# Mutations in a minibinder against TsaE

The target was the bacterial tRNA threonylcarbamoyladenosine biosynthesis protein TsaE.

Target sequence: MFSTVTQNPEATKQVGKNLGQNLSPGSIVALTGELGSGKTTLVQGIGQGLRIESLIKSPSFVIINEYDGPLPLYHFDLYRLNNAEEILCLGYEEYFYEKRGVVVIEWAKKIKDFLPKEYLEINLKIVDLSKRKISGQAHGVRYREVFEEMGRLFCSC

Starting binder sequence: RKINKEEFEKYLDDYEVKIANLFFLDDKISKAIREGESKERVFKKISSFITILQMAISLLKIMKNYQ

All structures and binding effects described here were computed, not measured.

## V17K and K18F

With V17K and K18F in the binder's first helix, predicted binding fell sharply from that of the starting design. V17 had rested against target F61, I63 and R80, while K18 had formed a salt bridge with target E86. The variant could not be placed reliably on the target. Putting a charge against hydrophobic residues and removing a salt bridge may both have contributed, and neither mutation was kept.

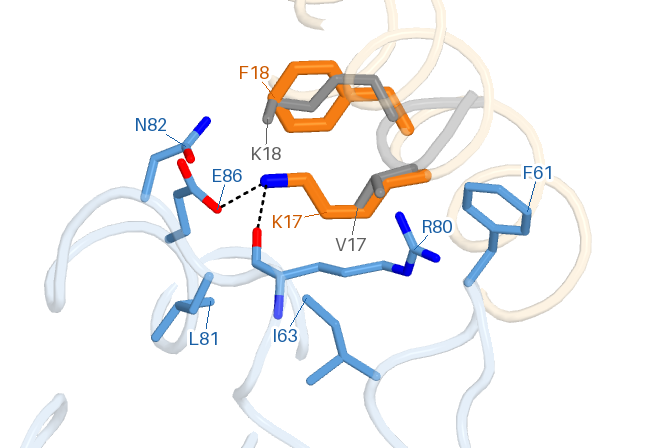
V17K and K18F near target F61, I63, R80 and E86, with old side chains in gray, new ones in orange and target residues in blue. Here and below, any dashes link polar atoms that lie close in one sampled model; the text goes by what most predictions agree on, which may be fewer bonds.

## E16M, S48G and I62K

Predicted affinity for the E16M, S48G and I62K variant went up, making it the best design so far. In the first helix, M16 lay against target F61, as the glutamate had. In the second, G48 gave up the serine's hydrogen bond to the backbone of target C89 and only grazed that residue. Binder position 62 made no lasting contact in either form. These contacts did not explain the gain.

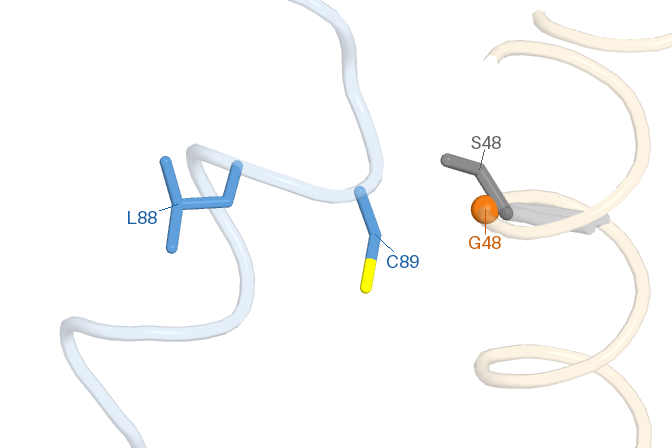
S48G beside target L88 and C89.

## D14H and R41H

Once D14H and R41H were made, recognition of the target was predicted to deteriorate, and both were discarded. H14 kept the hydrogen bond to target N82 and also leaned against it, while binder K18 gained a hydrogen bond there. In the second helix, however, H41 lost the arginine's salt bridges to target E94 and E98. Histidine is shorter and mostly uncharged, so the lost charge pairing was the likelier cause.

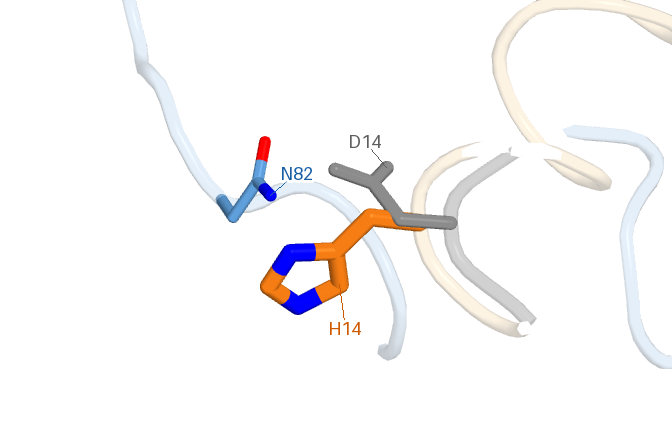
D14H beside target N82.

## V17I, F24L and L25A

The combination of V17I, F24L and L25A was a heavy loser in predicted binding and was dropped. Binder V17 had contacted target F61, I63 and R80, F24 had sat against target I64, L90 and Y95, and L25 had also covered L90. No dependable bound arrangement emerged. Although all the replacements were nonpolar, together they may have spoiled the fit of the first helix.

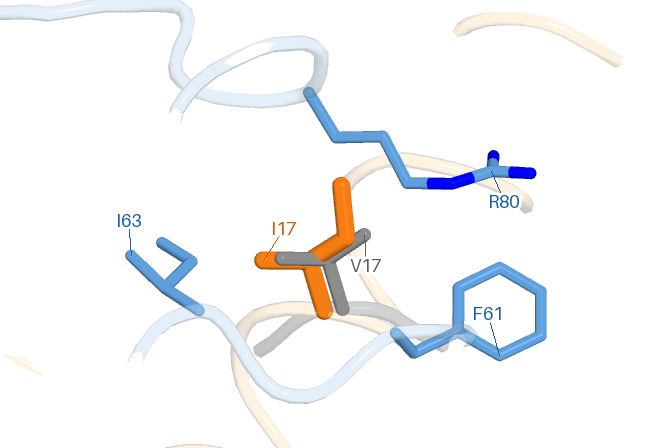
V17I near target F61, I63 and R80.

## F24Y, R41H and K45N

For F24Y, R41H and K45N, the predicted direction of binding was steeply downward, and none was retained. Y24 stayed against target I64 and L90 and formed hydrogen bonds to Y95 and the L90 backbone. H41 and N45, both in the second helix, lost the salt bridges to target E94 and E98, while binder K28 switched from target E66 to E94. The new hydrogen bonds apparently could not offset the removal of positive charge facing an acidic helix.

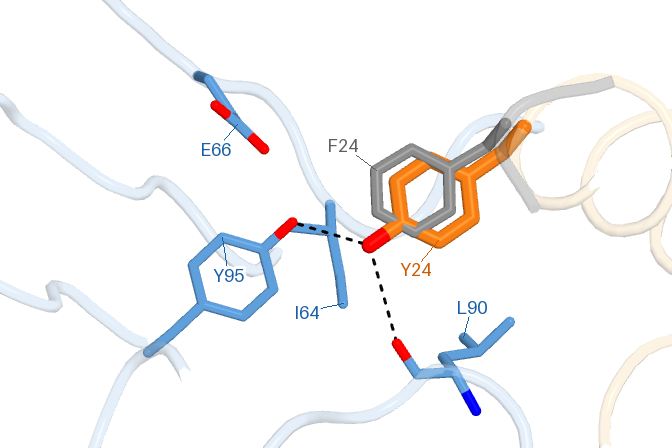
F24Y among target I64, E66, L90 and Y95.

## G48F and I52L

Predicted affinity for the G48F and I52L variant stayed about the same, so the best design so far was unchanged. F48 reached target L88, C89 and G91, far more surface than glycine had, and L52 kept the isoleucine's contact with C89. Binder A20 lost contact with target V62, and binder K44 lost its salt bridge to target E93. The gains and losses may have cancelled.

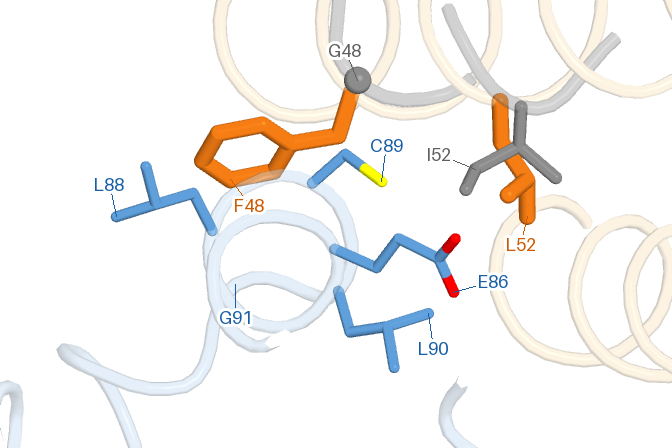
G48F and I52L near target E86, L88, C89, L90 and G91.

## F24I, E37T and K44R

With F24I, E37T and K44R, recognition of the target was predicted to weaken, and the variant was set aside. I24 left target I64, L90 and Y95 for V62, which binder A20 no longer touched. T37, in the binder's loop, removed a negative charge near target E94, but R44 did not maintain the salt bridge to target E93. Losing that bridge and the aromatic ring plausibly outweighed any relief of repulsion.

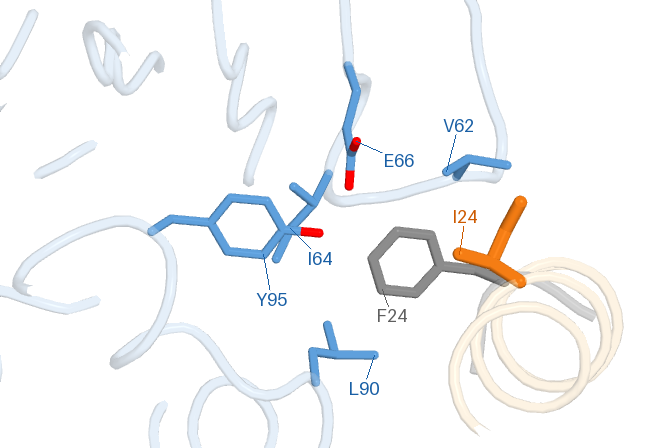
F24I near target V62, I64, L90 and Y95.

## R34K

R34K was roughly neutral for predicted binding and was not adopted. Neither side chain at this first-helix position engaged the target consistently, and the exchange preserved the positive charge, so there was little for it to alter.

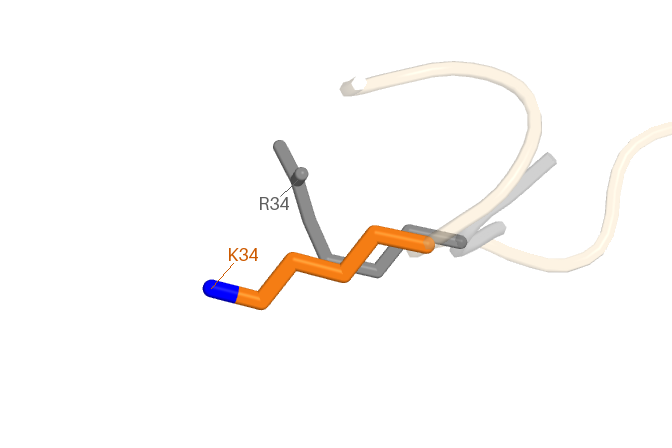
R34K, with no target residue close enough to be drawn.

## L12K and F23E

For L12K and F23E, predicted binding moved upward, and the pair joined the best design so far. Neither first-helix position had a persistent target contact before or after, and the only interface change was that binder A20 lost contact with target V62. The contacts therefore offered no explanation. Charged residues may have suited the binder's own surface better than hydrophobic ones.

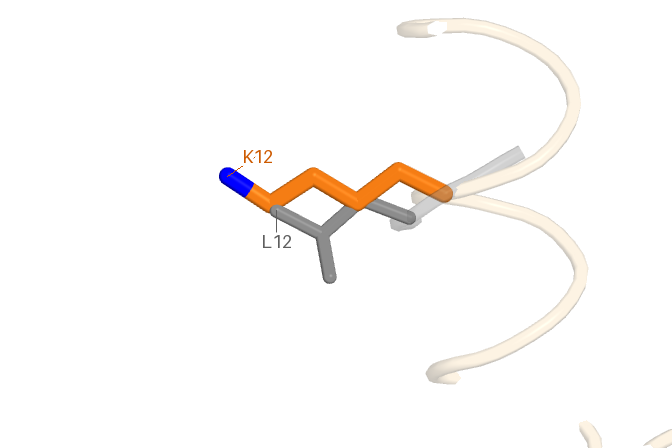
L12K, with no target residue close enough to be drawn.

## N21Q, F24Y and K28R

Predicted affinity for the N21Q, F24Y and K28R variant went down, and these first-helix mutations were rejected. Q21 added contact with target I63 and a hydrogen bond to target E86, while Y24 kept the ring's contacts and hydrogen-bonded to target Y95 and the L90 backbone. R28 paired with target E94 instead of E66 and came near the like-charged target K99. Binder V17 lost contact with I63, suggesting that the larger side chains had disturbed the helix's seating.

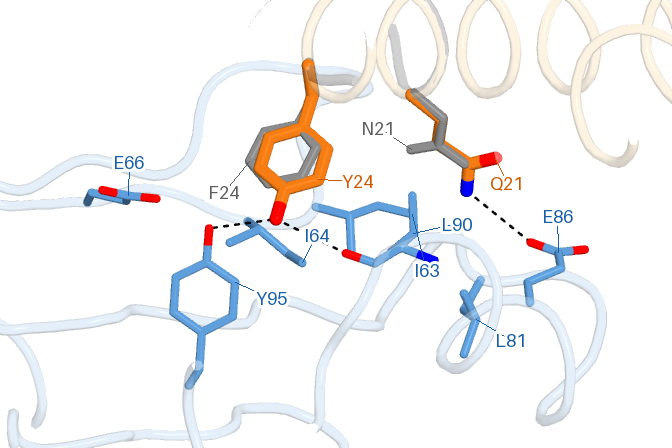
F24Y and N21Q near target I63, I64, E86, L90 and Y95.

## V17E and K18T

When V17E and K18T were introduced, recognition of the target was predicted to deteriorate greatly, and neither was kept. E17 still touched target R80 but lost F61 and I63, and it brought a negative charge near target E86. T18 gave up the lysine's contact and salt bridge with E86. An attraction had thus become a likely repulsion, just as hydrophobic contact was lost.

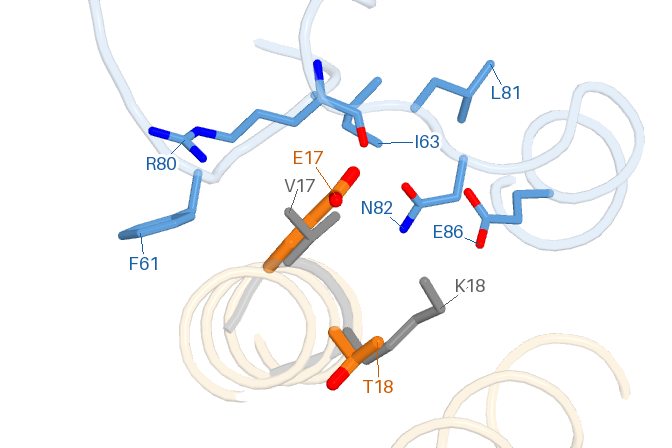
V17E and K18T near target F61, I63, R80 and E86.

## F24M

F24M was a loser in predicted binding and was not carried forward. Methionine only brushed target I64 and L90 and no longer reached Y95. Binder N21 gained backbone hydrogen bonds to target F61 and I63, but binder K28 lost its salt bridge to target E66. As a single mutation, this was the most direct evidence that the site favored phenylalanine, probably because a broad, rigid ring filled it better than a flexible chain.

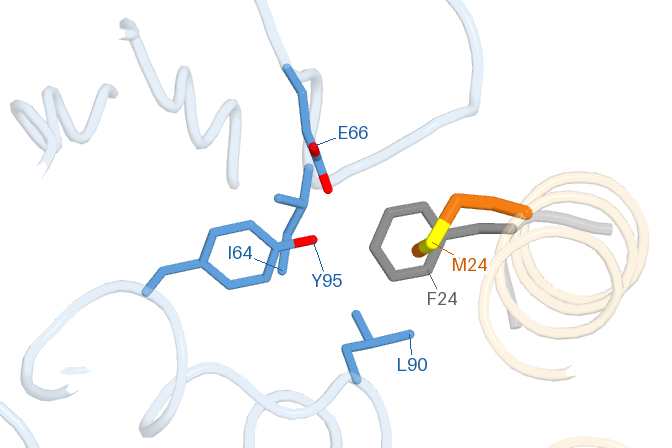
F24M among target I64, E66, L90 and Y95.

## N21S

The predicted effect of N21S on binding was upward, and this variant became the best design so far. The asparagine had pressed against target L90, whereas serine made only light contact with target I63 and L90. Binder A20 regained its contact with target V62. The smaller side chain may have let the first helix settle more comfortably against this hydrophobic surface.

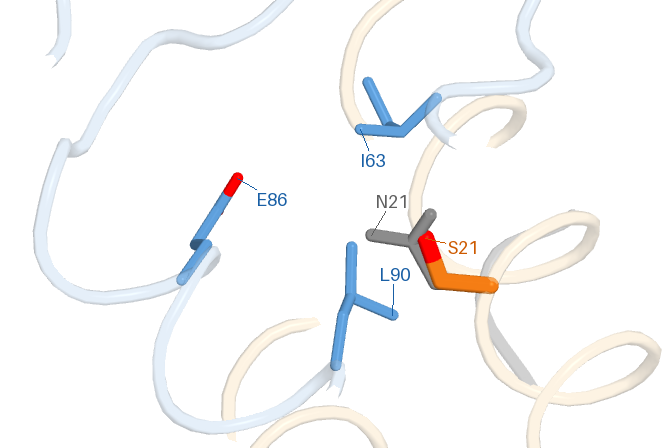
N21S near target I63, E86 and L90.

## R41K

Predicted affinity for the R41K variant was essentially unchanged, and arginine was retained. K41 kept the salt bridge to target E98 but not that to E94, which binder K45 still served. Unlike histidine, lysine preserved a full positive charge, which appeared sufficient at this position.

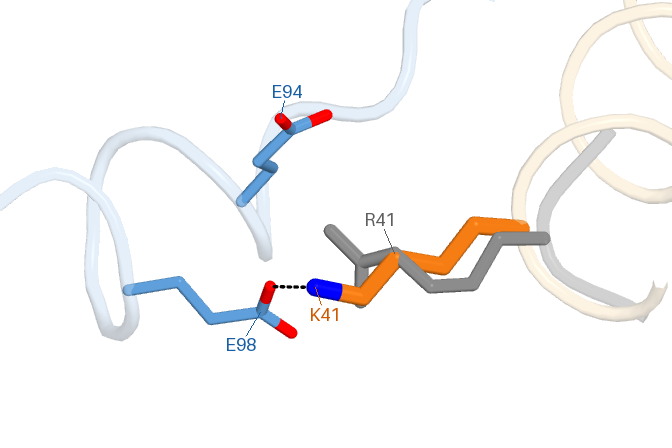
R41K facing target E94 and E98.

## S21H, R34K and M55K

With S21H, R34K and M55K, recognition of the target was predicted to decline steeply, and all three were discarded. H21 pressed on target I63 and L90, and K55, in the second helix, added a salt bridge to target E86, which the methionine had simply lain against. Binder D13 lost its contact with target F61 and its salt bridge to R80. K34 stayed clear of the target and had been neutral alone, so bulk at 21 or charge at 55 was the more probable cause.

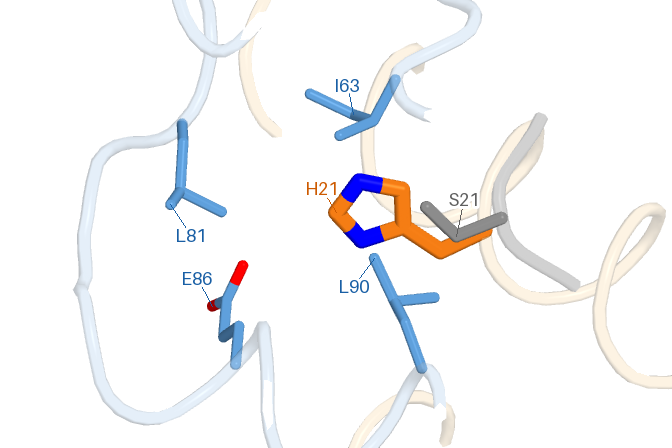
S21H near target I63, L81, E86 and L90.

## D13E

D13E came out about neutral for predicted binding and was not adopted. The longer glutamate kept this first-helix position's salt bridge to target R80 but lost the contact with F61. The negative charge seemed to matter more than side-chain length.

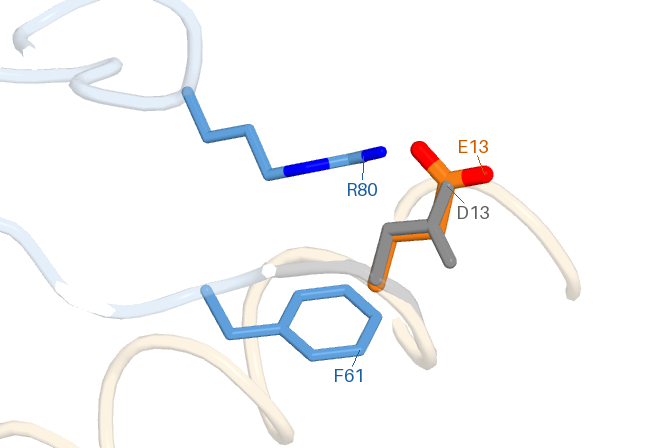
D13E beside target F61 and R80.

## F24Y, K44Y and K45R

For F24Y, K44Y and K45R, predicted binding moved downward, leaving the best design so far in place. Y24 contacted target I64 and L90 and hydrogen-bonded to Y95. Y44 traded the salt bridge with target E93 for a hydrogen bond to the backbone of target L88, while R45 stayed paired with target E94. Binder K28 gained bonds to E94 and Y95 but approached target K99. Every variant containing Y24 had fared worse and altered K28's position's partners, although tyrosine was never tested alone.

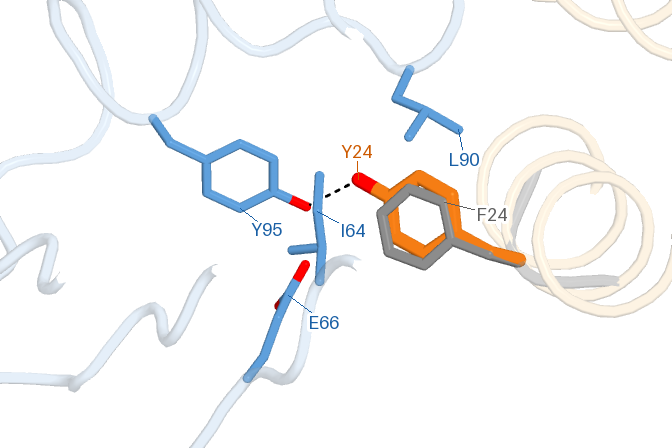
F24Y among target I64, E66, L90 and Y95.

## F8L and S21Y

Predicted affinity for the F8L and S21Y variant dropped, and the pair was rejected. Binder position 8 had no stable target contact in either form. Y21 lay against target I63, E86 and L90 and hydrogen-bonded to E86, but binder D13 lost target F61 and R80, and binder V17 lost I63. As with glutamine and histidine, a larger residue at 21 seemed to gain contacts at its neighbors' expense.

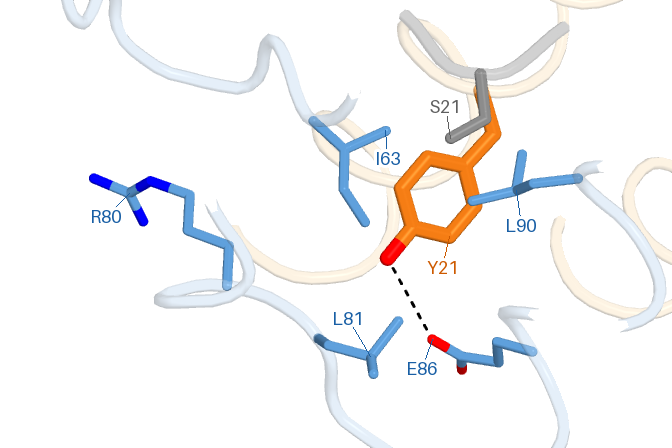
S21Y near target I63, R80, E86 and L90.

## M16E

With M16E, recognition of the target was predicted to continue largely unaltered, and methionine was kept. The restored glutamate lay against target F61 just as methionine had, presumably through its nonpolar stem. This suggested that the earlier gain from E16M, S48G and I62K owed little to position 16.

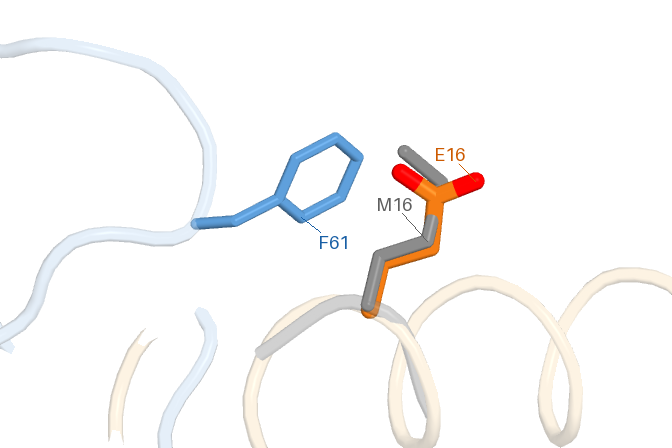
M16E beside target F61.

## The final design

The best design overall carried L12K, E16M, N21S, F23E, S48G and I62K. Its interface was modelled with confidence, and its predicted binding was far better than that of the starting design.

Final binder sequence: RKINKEEFEKYKDDYMVKIASLEFLDDKISKAIREGESKERVFKKISGFITILQMAISLLKKMKNYQ

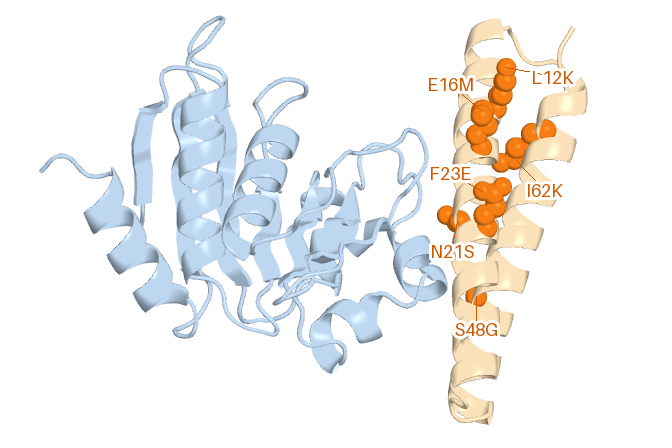
The final complex, with the target in pale blue, the binder in pale orange and the side chains that differ from the start as orange spheres.

## What the predictions favored

The predictions favored a first helix that laid nonpolar side chains across target F61, V62, I63, I64, L90 and Y95. Binder V17 and F24 carried this contact, supported by A20 and L25. Every variant that replaced V17 or F24 fared worse, although only F24M was tested alone. Position 21 did best with a small serine, and larger residues there coincided with lost contacts nearby. In the second helix, T51, I52 and M55 covered target C89 and E86.

Around this center, the models favored complementary charges: an acidic residue at binder position 13 for target R80, and basic residues at 18 for E86, 28 for E66, 41 for E94 and E98, 44 for E93 and 45 for E94. Charge-preserving exchanges at 13 and 41 were tolerated, as was variation at 16, 34, 48 and 52. Charged residues at 12, 23 and 62, away from the interface, accompanied predicted gains without individual proof.

The changes to avoid, on these predictions, were charge at 17, replacement of phenylalanine at 24, bulk at 21 and removal of the positive charges facing the target's glutamates. New hydrogen bonds did not make up for disturbing those features.